Interviewer: The target is a DUF3168 domain-containing protein from Alcaligenaceae: MLLIDVRNWVVAALPADYLAMFSWVESSRPEDATSRYCIVQQTGGAGPVVETRYPRFRVVLLGKRNERSDAQKIMEDIDALLQTAMGDAVPCGAASIRAITEPVGPGFTTENRAWAQVDFEIII

The starting nanobody, numbered sequentially rather than by an antibody scheme, is: QVQLQESGGGLVQPGGSLRLSCAASGRTISDGYVSWFRQAPGKEREFVAVAIFFVGKTFYADSVQGRFTVSRDDAKNTVYLQMNSLKPEDTAVYYCAILYNDEDEGRSYYWGQGTQVTVSS

How does it sit?

Designer: Its CDR2 covers the target helix around Val11, while CDR1 and CDR3 meet the target strand from Leu19 to Met21 and nearby loops. All structures and binding effects here are computed estimates, not measurements.

Interviewer: What do I52T, E103M and R107F do?

Designer: Predicted binding is reduced. Ile52 in CDR2 touches target Val11, and in CDR3, Glu103 touches target Leu3 while Arg107 forms a salt bridge with target Asp32. Phenylalanine cannot make that bridge, but the variant has no reliable pose, so the cause is uncertain.

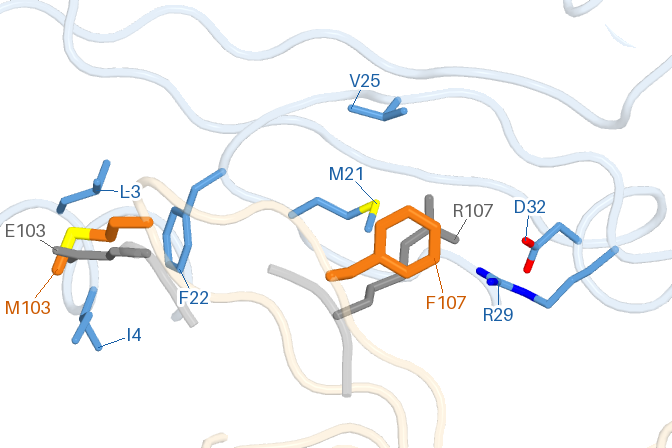
R107F and E103M near target Leu3, Phe22 and Asp32, with old side chains gray, new ones orange and target residues blue. The close-ups each come from a single predicted structure, whose polar contacts are dashed; the text goes by what most predictions agree on, which may be fewer bonds.

Interviewer: And G32A, I52Y and N101L?

Designer: They are predicted to be harmful. Gly32 in CDR1 has no steady contact, tyrosine adds bulk at 52, and leucine cannot keep the hydrogen bond from CDR3's Asn101 to the backbone of target Ala20. No dependable pose shows which matters.

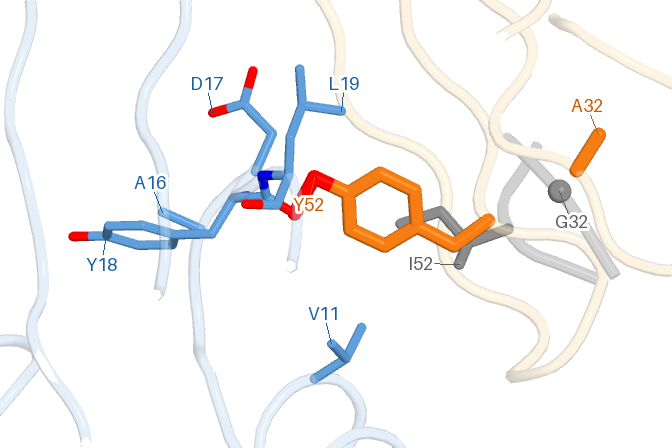
I52Y and G32A with target Val11, Ala16 and Tyr18.

Interviewer: What about N101L with E103M?

Designer: A large predicted gain, making this the parent sequence. Leu101 trades the hydrogen bond for packing on target Leu19 and Met21. Met103 lies against target Met1, Ile4 and Phe22, a greasy patch that plausibly prefers it to charged glutamate. Binder Glu105 also gains a hydrogen bond to target Ser23.

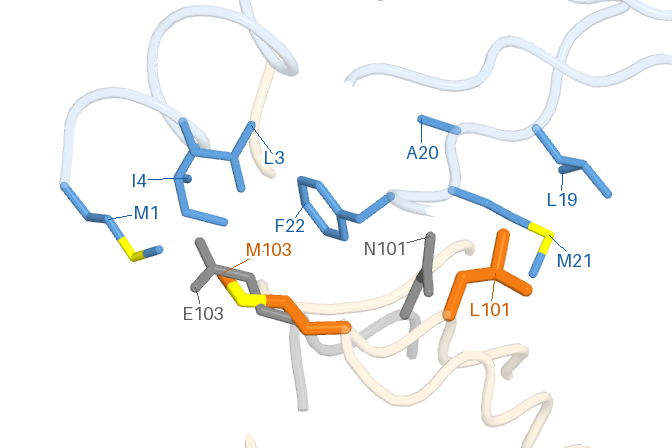
E103M and N101L with target Met1, Ile4, Leu19, Met21 and Phe22.

Interviewer: Next, I52Y, L99V and L101N?

Designer: The trial scores far below the parent sequence. Leu99 in CDR3 and Leu101 both rest on target Leu19. Shortening one and making the other polar might weaken that cover, though the pose is too uncertain to tell.

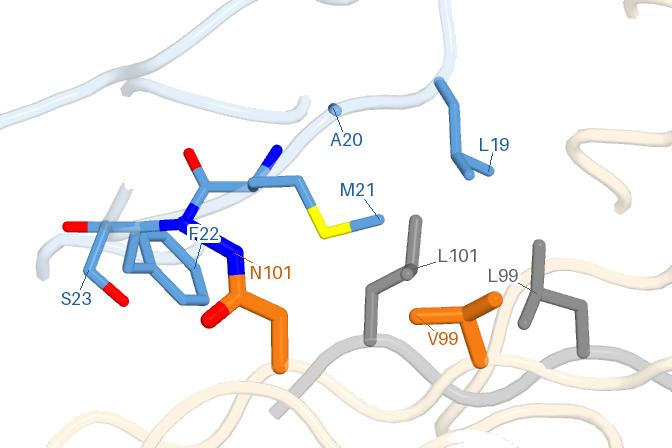
L101N and L99V with target Leu19, Ala20 and Met21.

Interviewer: Y33L, L99D and M103W?

Designer: A much poorer predicted binder, with no trustworthy pose. Leucine cannot reproduce the hydrogen bond from CDR1's Tyr33 to target Ala20. Aspartate brings charge to a position facing target Leu19, and tryptophan may crowd the patch Met103 occupies.

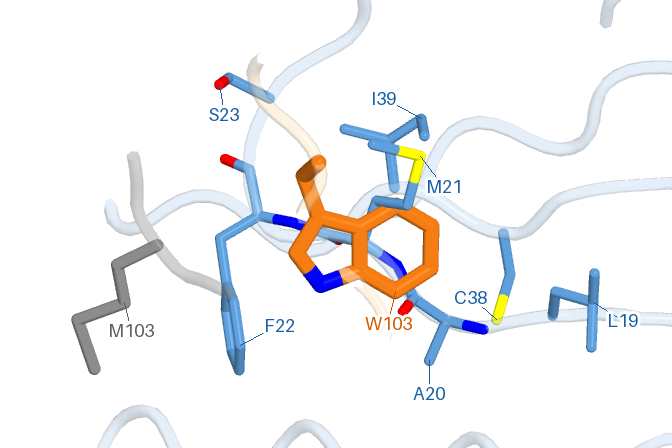
M103W near target Met21 and Phe22, with the variant laid onto the earlier pose.

Interviewer: How do F54W, R107Y and Y109K fare?

Designer: Predicted binding falls sharply, and placement becomes uncertain. Phe54 in CDR2 lies on target Arg7 and Val11. Arg107 and its CDR3 neighbor Tyr109 both bond to target Asp32, so replacing them together may loosen that attachment.

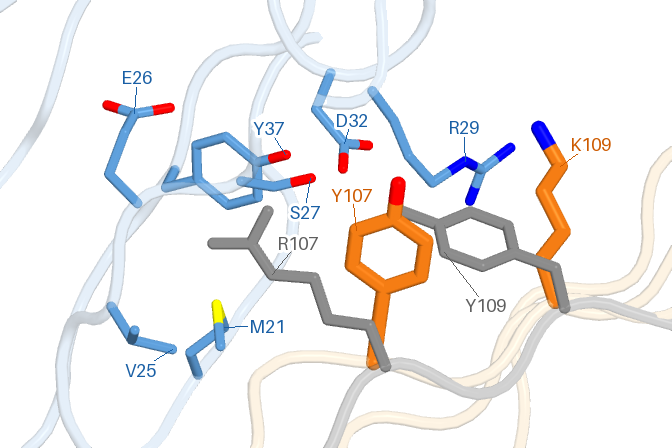
R107Y and Y109K near target Arg29 and Asp32, with the variant laid onto the earlier pose.

Interviewer: Y33Q with I52Y?

Designer: A large predicted loss. These replace the ring resting on target Leu19 and enlarge the side chain against target Val11. Without a credible pose, contacts cannot explain the result.

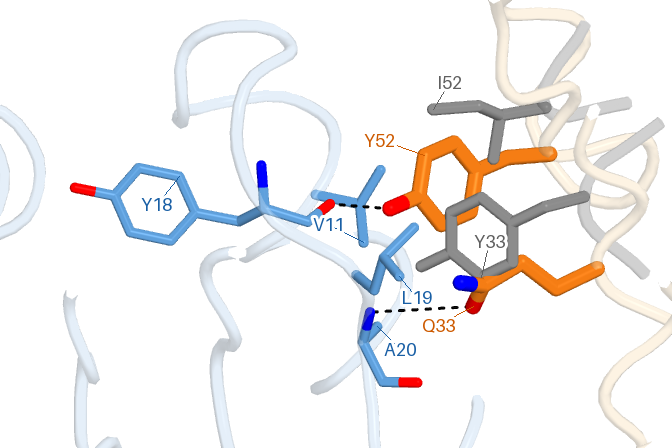
Y33Q and I52Y with target Val11, Leu19 and Ala20.

Interviewer: F59Y, D102W and Y109F?

Designer: They are predicted to be very harmful, leaving no settled pose. Phe59 in CDR2 touches target Ala16, and Asp102 in CDR3 only grazes target Phe22. Both grow, while 109 loses the hydroxyl that presumably bonds to target Asp32.

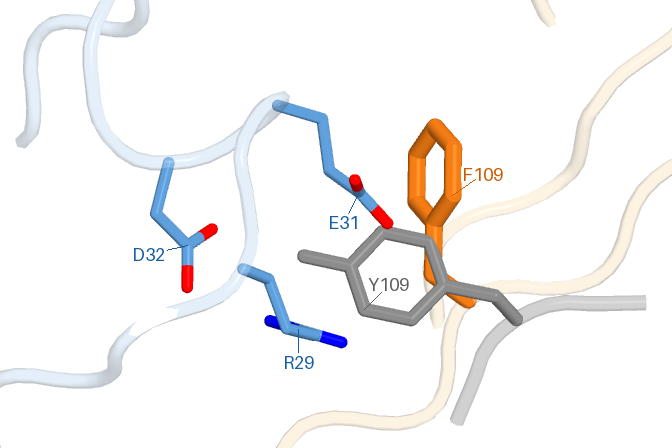
Y109F with target Arg29, Glu31 and Asp32.

Interviewer: What follows from K57R, E105Y and Y109N?

Designer: Predicted binding is greatly reduced. Arg57 in CDR2 keeps lysine's backbone hydrogen bonds to target Ala12 and Leu14, adding Val11. But Tyr105 loses the bond to target Ser23, and Asn109 lets go of target Arg29 and Asp32. Those CDR3 losses seem the likelier cause.

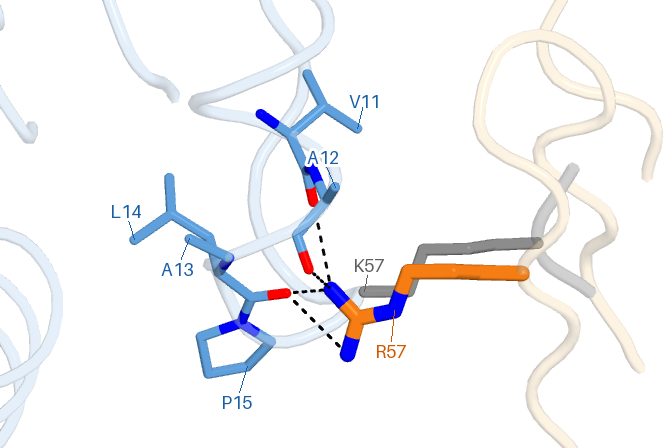
K57R with target Val11, Ala12 and Leu14.

Interviewer: F54W, V55F and L99I?

Designer: This scores far below the parent sequence. Phe54 and Val55 sit against the target helix, between Arg7 and Ala12, and enlarging both may crowd it. Isoleucine also reshapes the side chain facing target Leu19. No clear pose confirms either explanation.

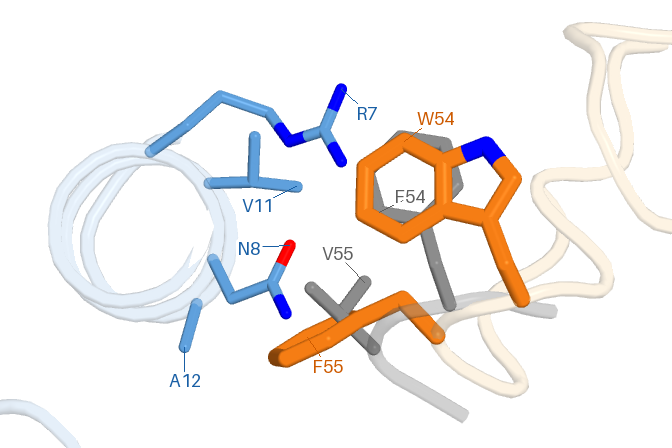
V55F and F54W with target Arg7, Asn8, Val11 and Ala12.

Interviewer: Y33Q, L101N and R107D?

Designer: Predicted binding is improved, and all carry forward. The pose shifts. Gln33 keeps tyrosine's contacts with target Leu19 and Ala20, while Asn101 hydrogen-bonds to target Arg7 and the Ala20 backbone. Asp107 gives up the salt bridge and bonds to the backbone of target Phe22 and Ser23, whose NH groups would suit a carboxylate. Y33Q and L101N each appeared in earlier losses, so context seems to matter.

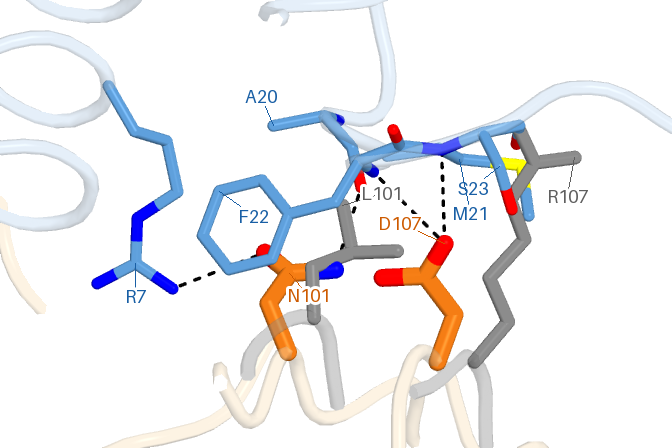
R107D and L101N near target Arg7, Ala20, Phe22 and Ser23, with the old binder laid onto the new pose.

Interviewer: Then F59K, D107Q and Y109T?

Designer: A steep predicted loss, without a reliable pose. Phe59 covers target Ala16 and Asp17, whereas Tyr109 now only brushes target Asp32. Longer, neutral glutamine may fail to keep Asp107's backbone bonds.

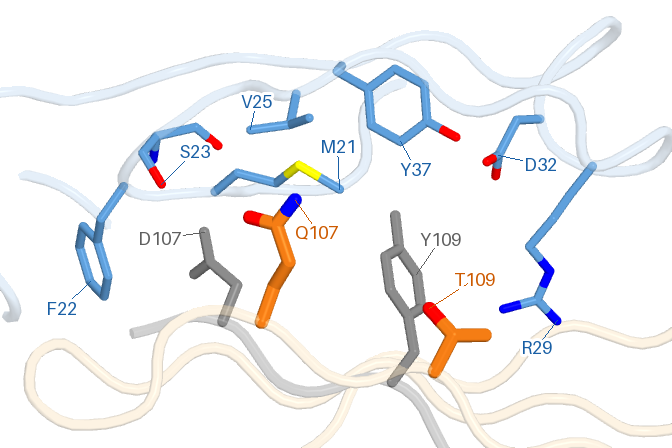
D107Q and Y109T with target Phe22, Ser23 and Asp32.

Interviewer: S35Y, N101G and D107N?

Designer: A far poorer predicted binder. In CDR1, Tyr35 packs on target Leu19, which serine scarcely reached. However, Gly101 loses the bonds to target Arg7 and Ala20, and Asn107 moves from target Phe22 and Ser23 toward Val25 and Arg29. The new contacts apparently do not compensate.

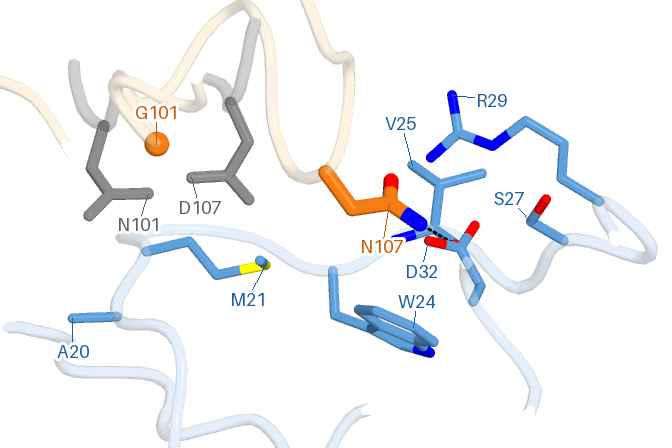
D107N and N101G near target Ala20, Val25 and Arg29, with the old binder laid onto the new pose.

Interviewer: N101L, M103E and Y109E?

Designer: They are predicted to be strongly harmful, and the pose is unresolved. Leucine cannot make Asn101's side-chain bonds. Glutamate at 103 would put charge against target Leu3 and Ile4, and at 109 it could repel target Asp32.

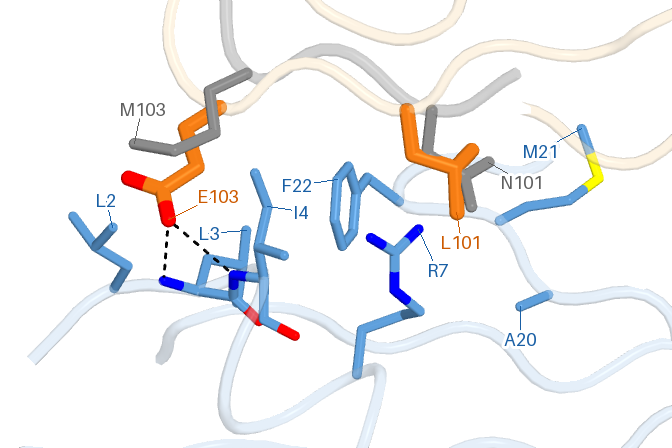
N101L and M103E with target Leu3, Ile4, Arg7 and Ala20.

Interviewer: I52Y, F59L and L99V?

Designer: This scores above the parent sequence and replaces it. Tyr52 keeps target Val11 and adds packing and a backbone hydrogen bond at target Tyr18. Leu59 keeps target Ala16 but leaves Asp17, and Val99 settles onto target Leu19 and Met21, which leucine only skimmed. Earlier trials with I52Y all lost, so perhaps it needs the shifted pose or a smaller neighbor at 59.

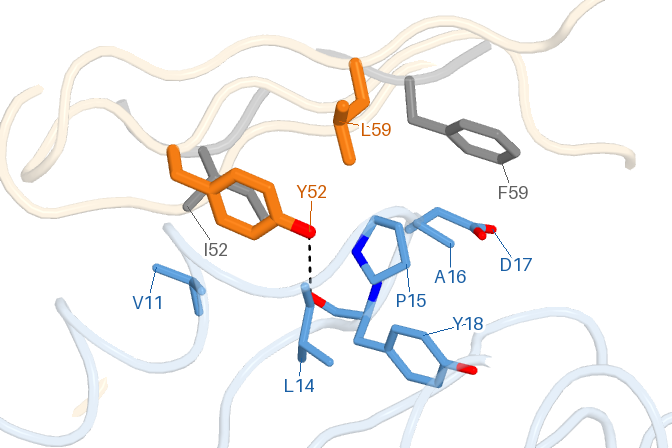
I52Y and F59L with target Val11, Ala16 and Tyr18.

Interviewer: Y52D, D102A and Y109T?

Designer: Predicted binding is much reduced, with no convincing pose. Asp102 contributes little contact, but Tyr109 now packs on target Leu19, Asp32 and Tyr37 and hydrogen-bonds to target Ser35. Small polar residues probably cannot fill in for it and Tyr52.

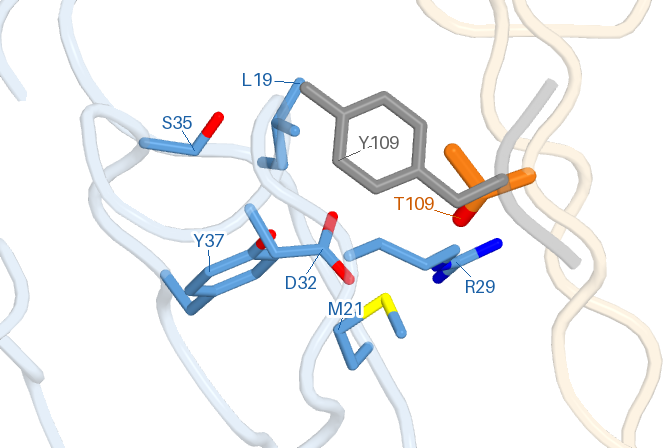
Y109T with target Leu19, Asp32, Ser35 and Tyr37.

Interviewer: L59Y, D102G and Y109M?

Designer: A large predicted loss. Tyr59 spreads across target Pro15 to Asp17, and Gly102 stays marginal. Met109 retains only target Leu19, while binder Trp111 loses its bond to target Asp32. Losing the tyrosine's network is the likeliest explanation.

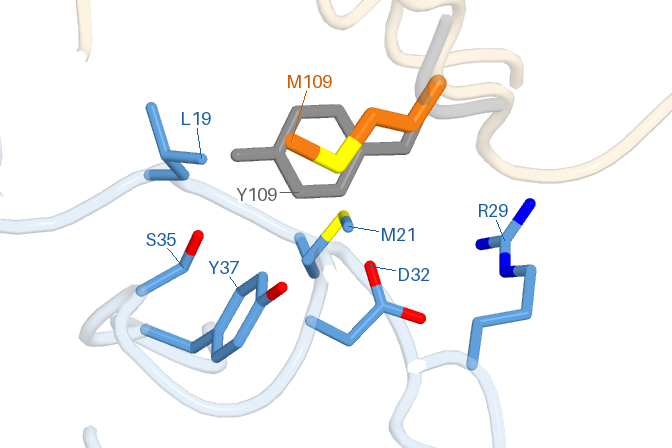
Y109M with target Leu19, Asp32, Ser35 and Tyr37.

Interviewer: Which design comes out best?

Designer: The one carrying Y33Q, I52Y, F59L, L99V, E103M and R107D, with Asn101 restored. It is a far better predicted binder than the start, and its modelled interface is confident: QVQLQESGGGLVQPGGSLRLSCAASGRTISDGQVSWFRQAPGKEREFVAVAYFFVGKTLYADSVQGRFTVSRDDAKNTVYLQMNSLKPEDTAVYYCAIVYNDMDEGDSYYWGQGTQVTVSS

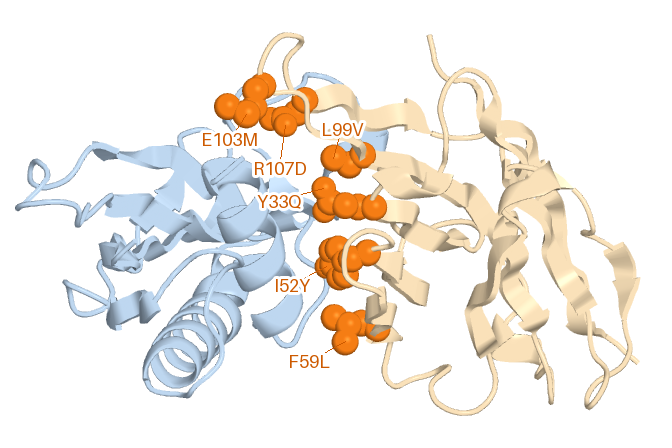
The final complex, with the target pale blue, the binder pale orange and side chains differing from the start as orange spheres.

Interviewer: What does this target want from a binder?

Designer: The predictions favor hydrophobic cover combined with hydrogen bonds to the target's backbone. Tyr52, Phe54 and Val55 cover target Val11, Leu59 meets target Ala16, Val99 covers target Leu19 and Met21, and Met103 fills the patch by target Leu3 and Phe22. Lys57 bonds to the end of the target helix, while Gln33, Asn101 and Asp107 bond along target Ala20 to Ser23. Tyr109 supplies a ring and hydroxyl near target Ser35, with framework Arg45 and Trp111 contacting target Glu31.

The predictions discourage extra bulk at 54 and 55, charge at 99 or 103, neutral amides replacing Asp107, and replacing Tyr109. Since swaps always came in groups, these preferences are inferences, and a swap that loses in one setting can be part of a predicted gain in another.